Researcher: The binder, an antibody Fv, covers a mostly helical surface on a DUF1801 domain-containing protein from Maritalea.

The target sequence is: MSVVQTLILKIKAKTHLSDIIDQKIGEYQTAHRDVLCQLRALIHQVGANTAGCGQIVEALKWNQISFLTQKPKSGTTIRFDKNSSGTISLYVNCNTSLIERFRHHYPKDFTYIGTREVVLPADLSVVKTELAHMIAMALTYHQNKRNQI

The starting design is: VH: EVQLQESGPSLVKPSQTLSLTCSVTGDSRYVRYLSWIRKFPGNKLEYMGYIELNGNTYYHPSLKSRISITRDTSKNQHYLQLSSVTTEDTATYYCANWSGEYWGEGTLVTVSA VL: DIVLTQSPATLSVTPGDSVSLSCRASQSVYQLLHWYQQKSHESPRLLIKYASIRASGIPSRFSGSGSGTDFTLSINSVETEDFGMYFCQQDYKEPYTFGGGTKLEIK

Structure prediction before any mutation:
């Protein structure tokens, strides 16, 4: 691969970051794509309507669809991916107290695995309010930790 | 899996408070987030506000001084109150769930002397 | 407030035609754009959620596309029951808003 071709690939990757997330979603089976599209939309909805939340940044982390905050870095990274049971899970940093807090608030609405994973139902409409709250906690984790929320 | 039905008076005098009820039957998980929307003459839709399961509300800024959305979970009912109404509040009022997949039938409220 | 501009205001077609309805947002709403149909004397009916996902029970002749600011609802081979009003709606940022609507009518 020539230096020019390498530069072209870097420019295309930079200018198509949102397209890269669309492309990544397209690698999933149809039922998972719909869930991932809804989750992506919900992240942006919660971020826009949660006080103190920084700007949402989409990325691929460990080849997983990921959402970060910046200006300010108000929360911890949220990731979504297919799990071993064939559904979609929400993942958070295992060094946070988030899974423990989620389990405390919503002990029966979700299945929690270890310290980083929330197994999501196939129909998100039945848990939207709970999921939005969990996302808000993650996106403001560093602020809420100072305030003990 | 859920059904919504608005009820309340169809005629309200100016300066009075408009009070509507949304009755919920079926799987109440679909209405943990419930919205009120109105459609004016001329097909203009306005999202009035919503209430979440935890009781937090959102109100459209233009209505914030006059609107109250509340609920009674034991009765599976949600309530809209709009104070100090004028003829400009004449509209069809709907309740709907967060996803927009379930709407009430709507109720026309006319504000007239 | 995020303004949603729908065009055309009225679209006159013959059953069997394929049509596209436009909704443009005054700022990005990401994929948080939904399409509703409302026929005379009925409640709004959700057609497309999150720009491109058909709601339950919606025929495959309806499809949605777009993200950010420019969105399209497509109806492939319009049927007589499809005539009525079509609204886009954003719930990305409060206050949530609707477009002014497109009337789909028989030619």
């Amino acid at each position: 691969m020539s230096v020019v071709q390498t530069l072209i690939l870097k420019i295309k990757a930079k200018t198509h970051l949102s397209d890269i997330i669309d492309q990544k979603i397209g690698e999933y089976q149809t039922a998972h794509r719909d869930v991932l599209c809804q989750l992506r939309a919900l992240i942006h909805q919660v971020g826009a309507n949660t006080a103190g939340c920084g700007q949402i940044v989409e990325a691929l982390k460990w080849n997983q669809i990921s959402f970060l905050t910046q200006k300010p870095k108000s929360g911890t990274t949220i990731r979504f991916d297919k799990n071993s049971s064939g559904t979609i899970s929400l993942y958070v940093n295992c060094n946070t107290s988030l899974i423990e807090r989620f389990r405390h608030h919503y002990p029966k609405d979700f299945t929690y695995i270890g310290t980083r994973e929330v197994v999501l139902p196939a129909d998100l409409s039945v848990v939207k309010t709970e999921l939005a709250h969990m996302i808000a906690m993650a996106l403001t984790y560093h602020q809420n930790k100072r305030n003990q929320i | 899996e859920v059904q919504l039905q608005e009820s309340g008076p169809s005629l309200v005098k100016p300066s009075q408070t408009l009070s509507l009820t949304c009755s919920v039957t079926g799987d109440s998980r679909y209405v943990r987030y419930l919205s009120w929307i109105r459609k004016f003459p001329g097909n203009k839709l306005e999202y009035m506000g919503y209430i979440e399961l935890n009781g937090n509300t959102y109100y459209h800024p233009s209505l914030k001084s006059r609107i109250s959305i509340t609920r009674d979970t034991s009765k599976n009912q949600h309530y809209l109150q709009l104070s100090s109404v004028t003829t400009e509040d004449t509209a069809t009022y709907y309740c709907a769930n967060w996803s927009g997949e379930y709407w009430g039938e709507g109720t026309l409220v006319t504000v007239s002397a | 407030d995020i303004v949603l501009t729908q065009s055309p205001a009225t679209l006159s077609v013959t059953p069997g035609d394929s049509v596209s309805l436009s909704c443009r947002a005054s700022q990005s709403v990401y994929q948080l754009l939904h399409w509703y149909q409302q026929k005379s004397h009925e409640s709004p009916r959700l057609l497309i959620k999150y720009a491109s996902i058909r709601a339950s029970g919606i025929p495959s002749r309806f499809s949605g596309s777009g993200s950010g600011t420019d969105f399209t609802l497509s109806i492939n081979s319009v049927e007589t029951e499809d005539f009525g009003m079509y609204f886009c709606q954003q719930d990305y940022k409060e206050p949530y808003t609707f477009g002014g609507g497109t009337k789909l009518e028989i030619k």

What meets that surface?

Modeller: Light-chain loops cover the helix from target Asp34 to Asn49, while heavy-chain loops reach Asp109 and the stretch from Asp123 to Glu130. Numbering is sequential along each chain, not by an antibody scheme. All structures and effects here are computed predictions, not measurements.

Researcher: What does light Tyr50Phe/Tyr92Gly do?

Modeller: It ranks far worse than the parent, the best design so far, and yields no reliable pose. Tyr50 lies against target Gln38 and Ala41, and Tyr92 against His44 and Ala48. Glycine removes a whole ring and loosens the loop, possibly costing more than the lost hydroxyl at 50.

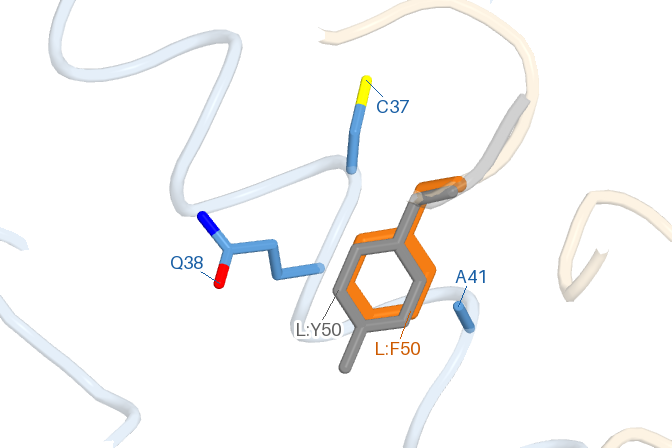
Light Tyr50Phe overlaid near target Gln38 and Ala41, with the old side chain gray, the new orange and target residues blue. These views use one predicted model apiece and draw its polar contacts as dashes; some don't hold up in repeat predictions, and the text doesn't count them.

Researcher: And heavy Tyr30Ser/Ser99Glu?

Modeller: This is predicted to impair binding greatly, leaving placement uncertain. Tyr30 hydrogen-bonds to target Asp123 and rests on Val126, which serine may be too short to cover. Ser99 has no stable contact to lose.

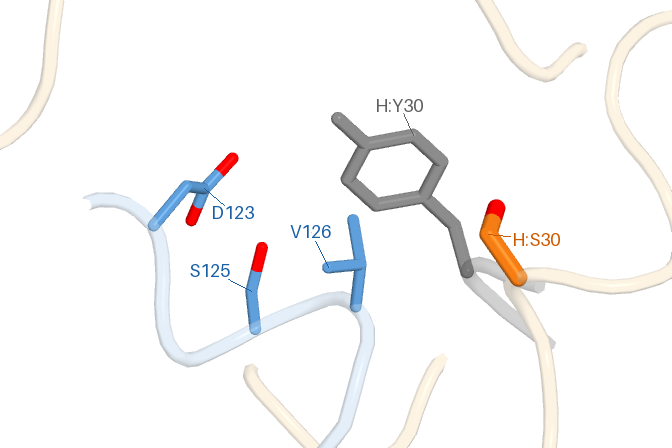
Heavy Tyr30Ser overlaid near target Asp123, Ser125 and Val126.

Researcher: Next is heavy Leu53Ile with light Tyr30Ser/Leu32Phe/Tyr50Pro.

Modeller: The candidate ranks much worse, with no dependable pose. Heavy Leu53 only grazes target Glu130, but the light residues together cover Gln38, Ala41, His44 and Gln45. Removing tyrosine rings while enlarging position 32 probably spoils that fit.

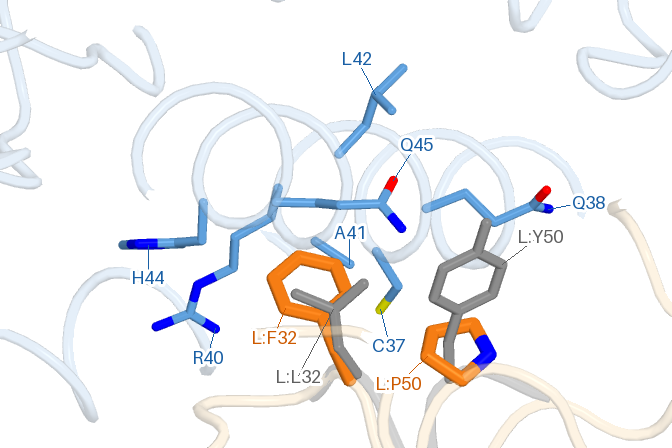
Light Leu32Phe/Tyr50Pro overlaid near target Gln38, Ala41, His44 and Gln45.

Researcher: How about heavy Leu53His with light Lys93Met?

Modeller: Predicted binding diminishes sharply, and the pose is unresolved. Leu53 merely brushes target Glu130, as Lys93 does Ala48 and Asn49, so the contacts don't explain it.

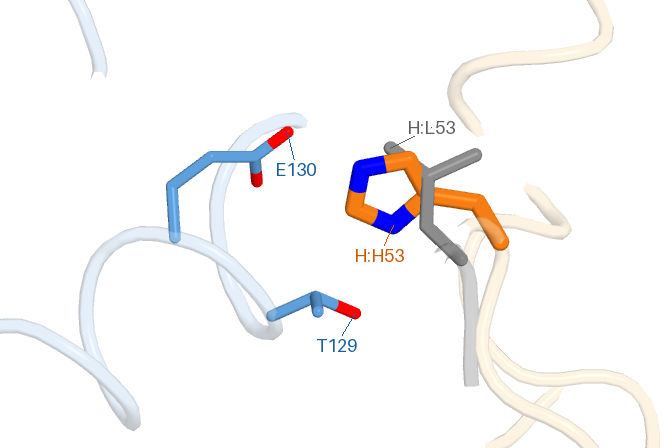
Heavy Leu53His overlaid near target Thr129 and Glu130.

Researcher: What about light Tyr30Arg/Tyr92Phe?

Modeller: It ranks far worse, without a trustworthy pose. Both tyrosines lean on target His44. Arginine replaces a flat ring with a flexible, charged chain, and phenylalanine lacks the hydroxyl; either could matter.

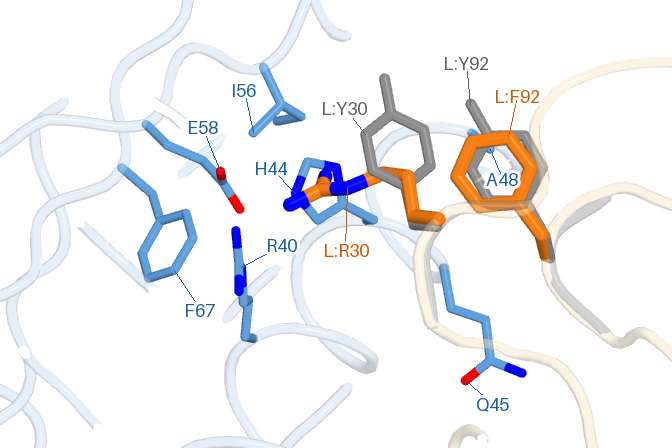
Light Tyr30Arg/Tyr92Phe overlaid near target Arg40, His44, Gln45 and Ala48.

Researcher: And heavy Tyr30Lys/Trp98Leu?

Modeller: A large impairment of binding is predicted, with no clear placement. Lysine could in principle pair with target Asp123, Tyr30's partner, but leucine offers much less surface than Trp98 presents to Lys128. Their effects can't be separated.

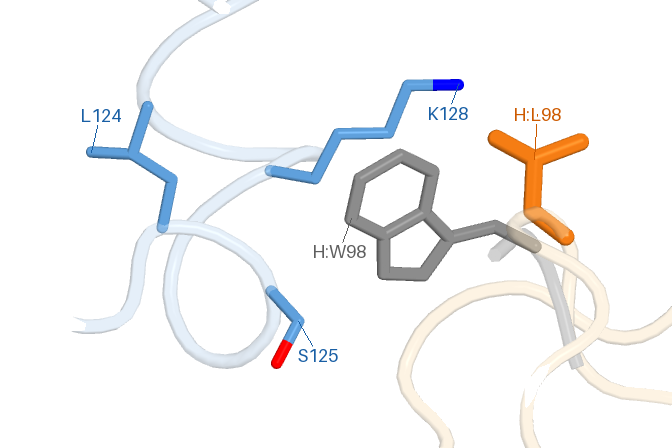
Heavy Trp98Leu overlaid near target Leu124, Ser125 and Lys128.

Researcher: What happens with light Leu32Asn/Lys93Arg?

Modeller: It ranks far better and becomes the parent. Leu32 rests on target Ala41, His44 and Gln45; Asn32 concentrates on Ala41 and hydrogen-bonds to its backbone. Arg93 bonds to the backbone of Ala48, which lysine only skims. These polar groups seem to suit a helix where small alanines leave the backbone accessible.

Elsewhere, light Tyr96 replaces the Asp91 side chain in bonding to target Gln45, and heavy Arg32 trades packing against Glu130 for a bond to the Val126 backbone.

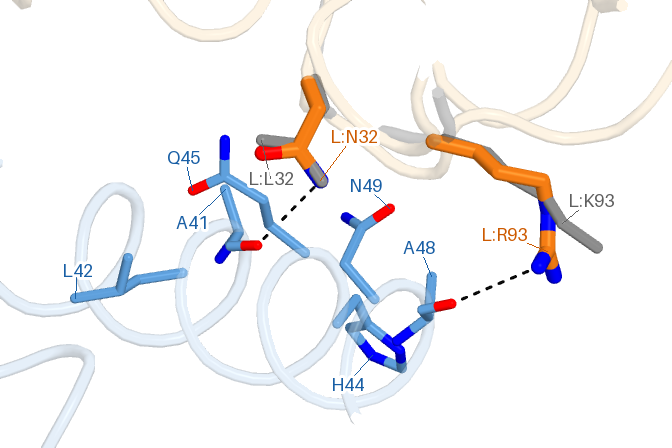
Light Leu32Asn/Lys93Arg beside target Ala41, His44, Gln45 and Ala48.

Researcher: From there, light Tyr30Trp/Tyr50Gly?

Modeller: The ranking is much worse, and no credible pose emerges. Glycine removes the ring covering target Gln38 and Ala41, while tryptophan may be too bulky beside His44.

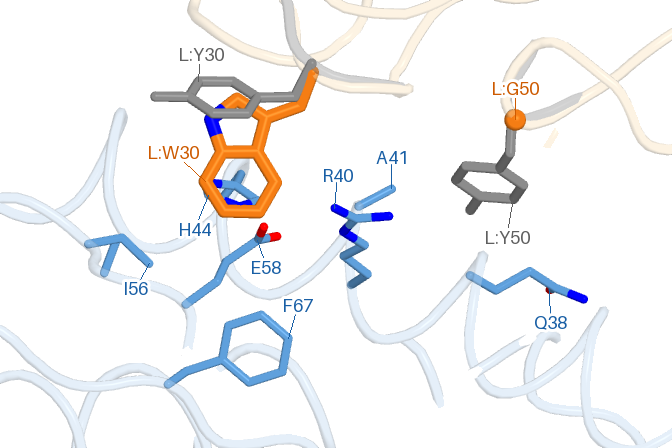
Light Tyr30Trp/Tyr50Gly overlaid near target Gln38, Ala41 and His44.

Researcher: How does heavy Arg32Lys with light Arg93Lys fare?

Modeller: It is predicted to improve binding, and both substitutions carry forward. Heavy Lys32 keeps the salt bridge to target Glu130 and the Val126 backbone bond, and packs against Glu130, though arginine's bridge to Asp109 is absent here. Heavy Tyr30 gains contact with Ser125, and Trp98 with Thr129.

Light Lys93 touches Ala48 without the hydrogen bond. That bond thus looks dispensable, hinting that Asn32 drives the earlier gain.

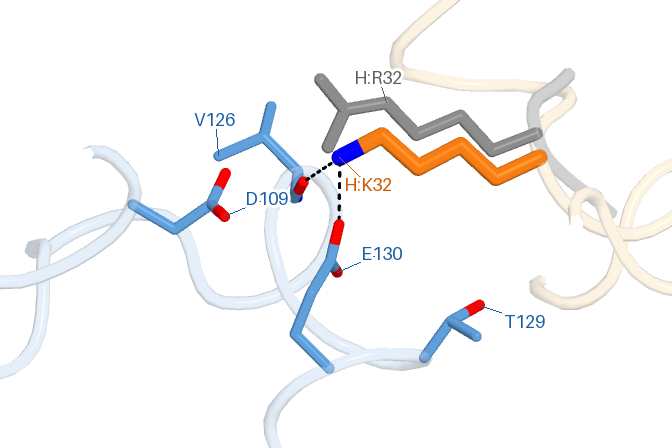
Heavy Arg32Lys beside target Asp109, Val126, Thr129 and Glu130.

Researcher: Then heavy Arg29Ser with light Tyr96Asn?

Modeller: This ranks far below the parent, in a much worse model with an uncertain pose. Arg29 hardly meets target Ser125 and Val126, whereas Tyr96 hydrogen-bonds to Gln45. Asparagine's shorter reach is a plausible cause.

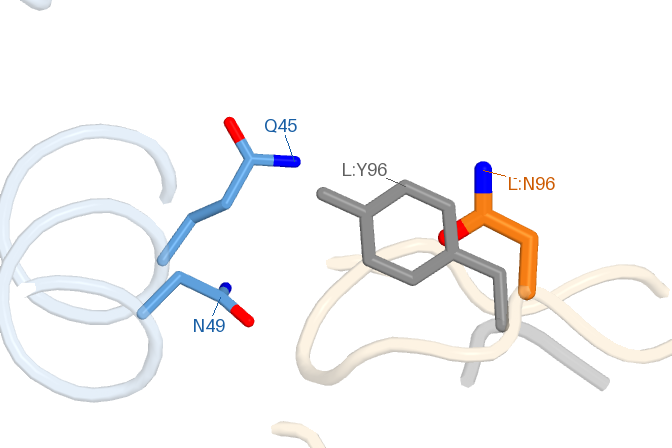
Light Tyr96Asn near target Gln45 and Asn49.

Researcher: And heavy Tyr30Val with light Asn32Tyr/Tyr92Asn/Glu94Arg?

Modeller: Binding is predicted to diminish greatly, with no settled pose. Valine cannot hydrogen-bond to target Asp123, tyrosine may crowd Ala41, and Asn92 lacks the ring covering His44 and Ala48. The charge also reverses at 94, beside Asn49. No single cause stands out.

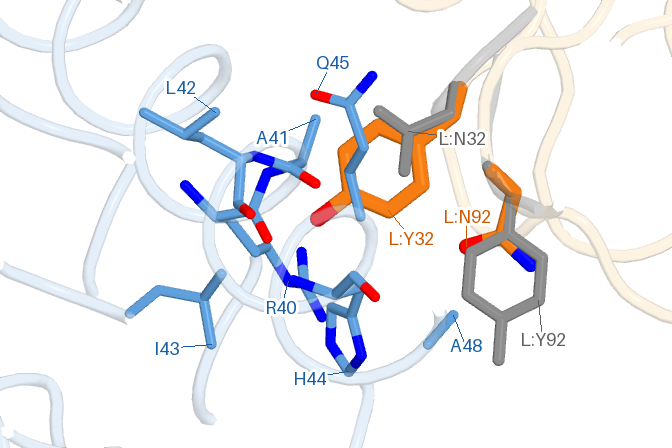
Light Asn32Tyr/Tyr92Asn overlaid near target Ala41, His44, Gln45 and Ala48.

Researcher: What about heavy Tyr30Arg/Glu52Asn/Leu53His/Ser99Asp?

Modeller: The combination is predicted to boost binding and is the new parent. Arg30 turns tyrosine's hydrogen bond with target Asp123 into a salt bridge, bonds to Ser125 and still rests on Val126. Asp99, where serine has no steady partner, pairs with Lys128. Unlike leucine, His53 hydrogen-bonds to Tyr106 and nestles against it, Thr129 and Glu130.

Asn52 gives up a faint touch on Thr129, which heavy Tyr33 now contacts, and light Lys93 leaves Ala48. His53 also appears in a much worse candidate, so its companions evidently matter.

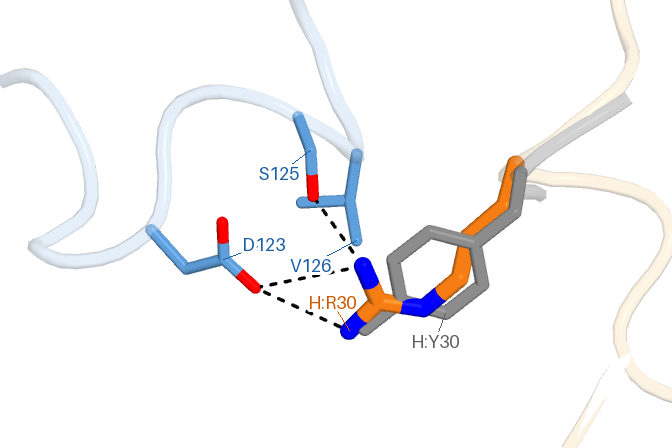
Heavy Tyr30Arg beside target Asp123, Ser125 and Val126.

Researcher: Next, heavy Trp98Asp with light Ile53Arg?

Modeller: That ranks far worse. In the parent, Trp98 spans target Leu42, Gln45, Lys128, Thr129 and Ala132, and Ile53 touches Asp34. Neither replacement holds a contact, despite opposite charges on Lys128 and Asp34. The pose shifts: heavy Arg30 loses Ser125 and Val126, and His53 its bond to Tyr106. The indole may be an anchor between the helices.

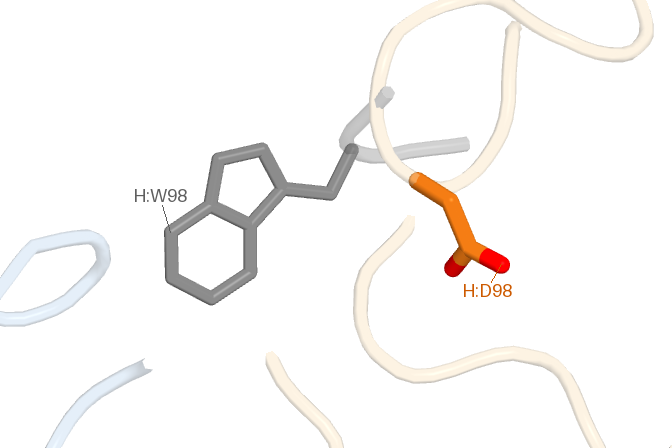
Heavy Trp98Asp, with the old binder overlaid on the new pose and no target residue close enough to draw.

Researcher: And heavy Trp98Thr with light Glu94Ser?

Modeller: The prediction is severely impaired binding and no reliable pose. Threonine is probably too small to span both helices. Glu94 packs against target Asn49 and bonds to it through its own backbone, which serine could still do, so suspicion falls more on losing tryptophan.

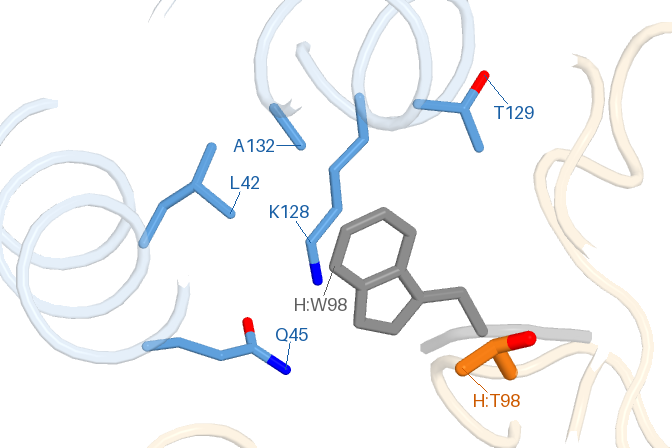
Heavy Trp98Thr overlaid near target Leu42, Gln45, Lys128, Thr129 and Ala132.

Researcher: What does heavy Arg30Leu/Asp99Leu do?

Modeller: It ranks about level, so the parent stays. The salt bridges to target Asp123 and Lys128 vanish, and the leucines only skim Ser125, Val126 and Lys128. Heavy His53 gains a hydrogen bond to Thr129 as Tyr33 loses contact there. Those bridges seem to add little overall, suggesting that His53 or Asn52 matters more to the preceding gain.

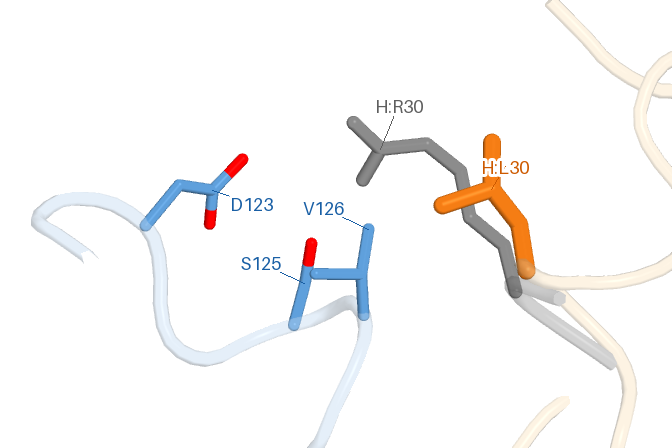
Heavy Arg30Leu beside target Asp123, Ser125 and Val126.

Researcher: Which design is best overall?

Modeller: The one carrying heavy Tyr30Arg/Arg32Lys/Glu52Asn/Leu53His/Ser99Asp and light Leu32Asn. It ranks far better than the start, with a confidently predicted interface.

Its sequence is: VH: EVQLQESGPSLVKPSQTLSLTCSVTGDSRRVKYLSWIRKFPGNKLEYMGYINHNGNTYYHPSLKSRISITRDTSKNQHYLQLSSVTTEDTATYYCANWDGEYWGEGTLVTVSA VL: DIVLTQSPATLSVTPGDSVSLSCRASQSVYQNLHWYQQKSHESPRLLIKYASIRASGIPSRFSGSGSGTDFTLSINSVETEDFGMYFCQQDYKEPYTFGGGTKLEIK

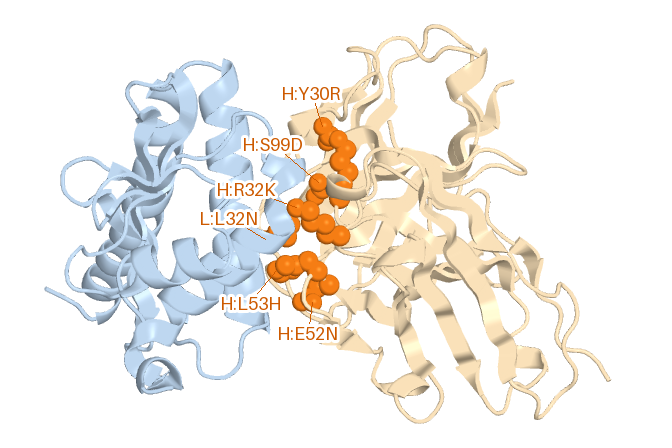
The final complex, target pale blue and binder pale orange, with side chains that differ from the start as orange spheres.

Researcher: So what does this target want?

Modeller: The predictions favor a large aromatic at heavy 98, lying between target Leu42 and Gln45 on one helix and Lys128 to Ala132 on the other. They favor a small hydrogen-bond donor at light 32 for the Ala41 backbone, and tyrosines at light 30, 50, 92 and 96 along Gln38 to Ala48. Heavy 32 suits a positive charge, with lysine bridging Asp109 and Glu130 in the final model, and heavy 53 a polar ring facing Tyr106. Charges at heavy 30 and 99 complement the target but appear optional.

The predictions disfavor shrinking heavy Trp98, replacing those light tyrosines or putting an aromatic at light 32. Since substitutions always come in combination, each single-position preference remains an inference.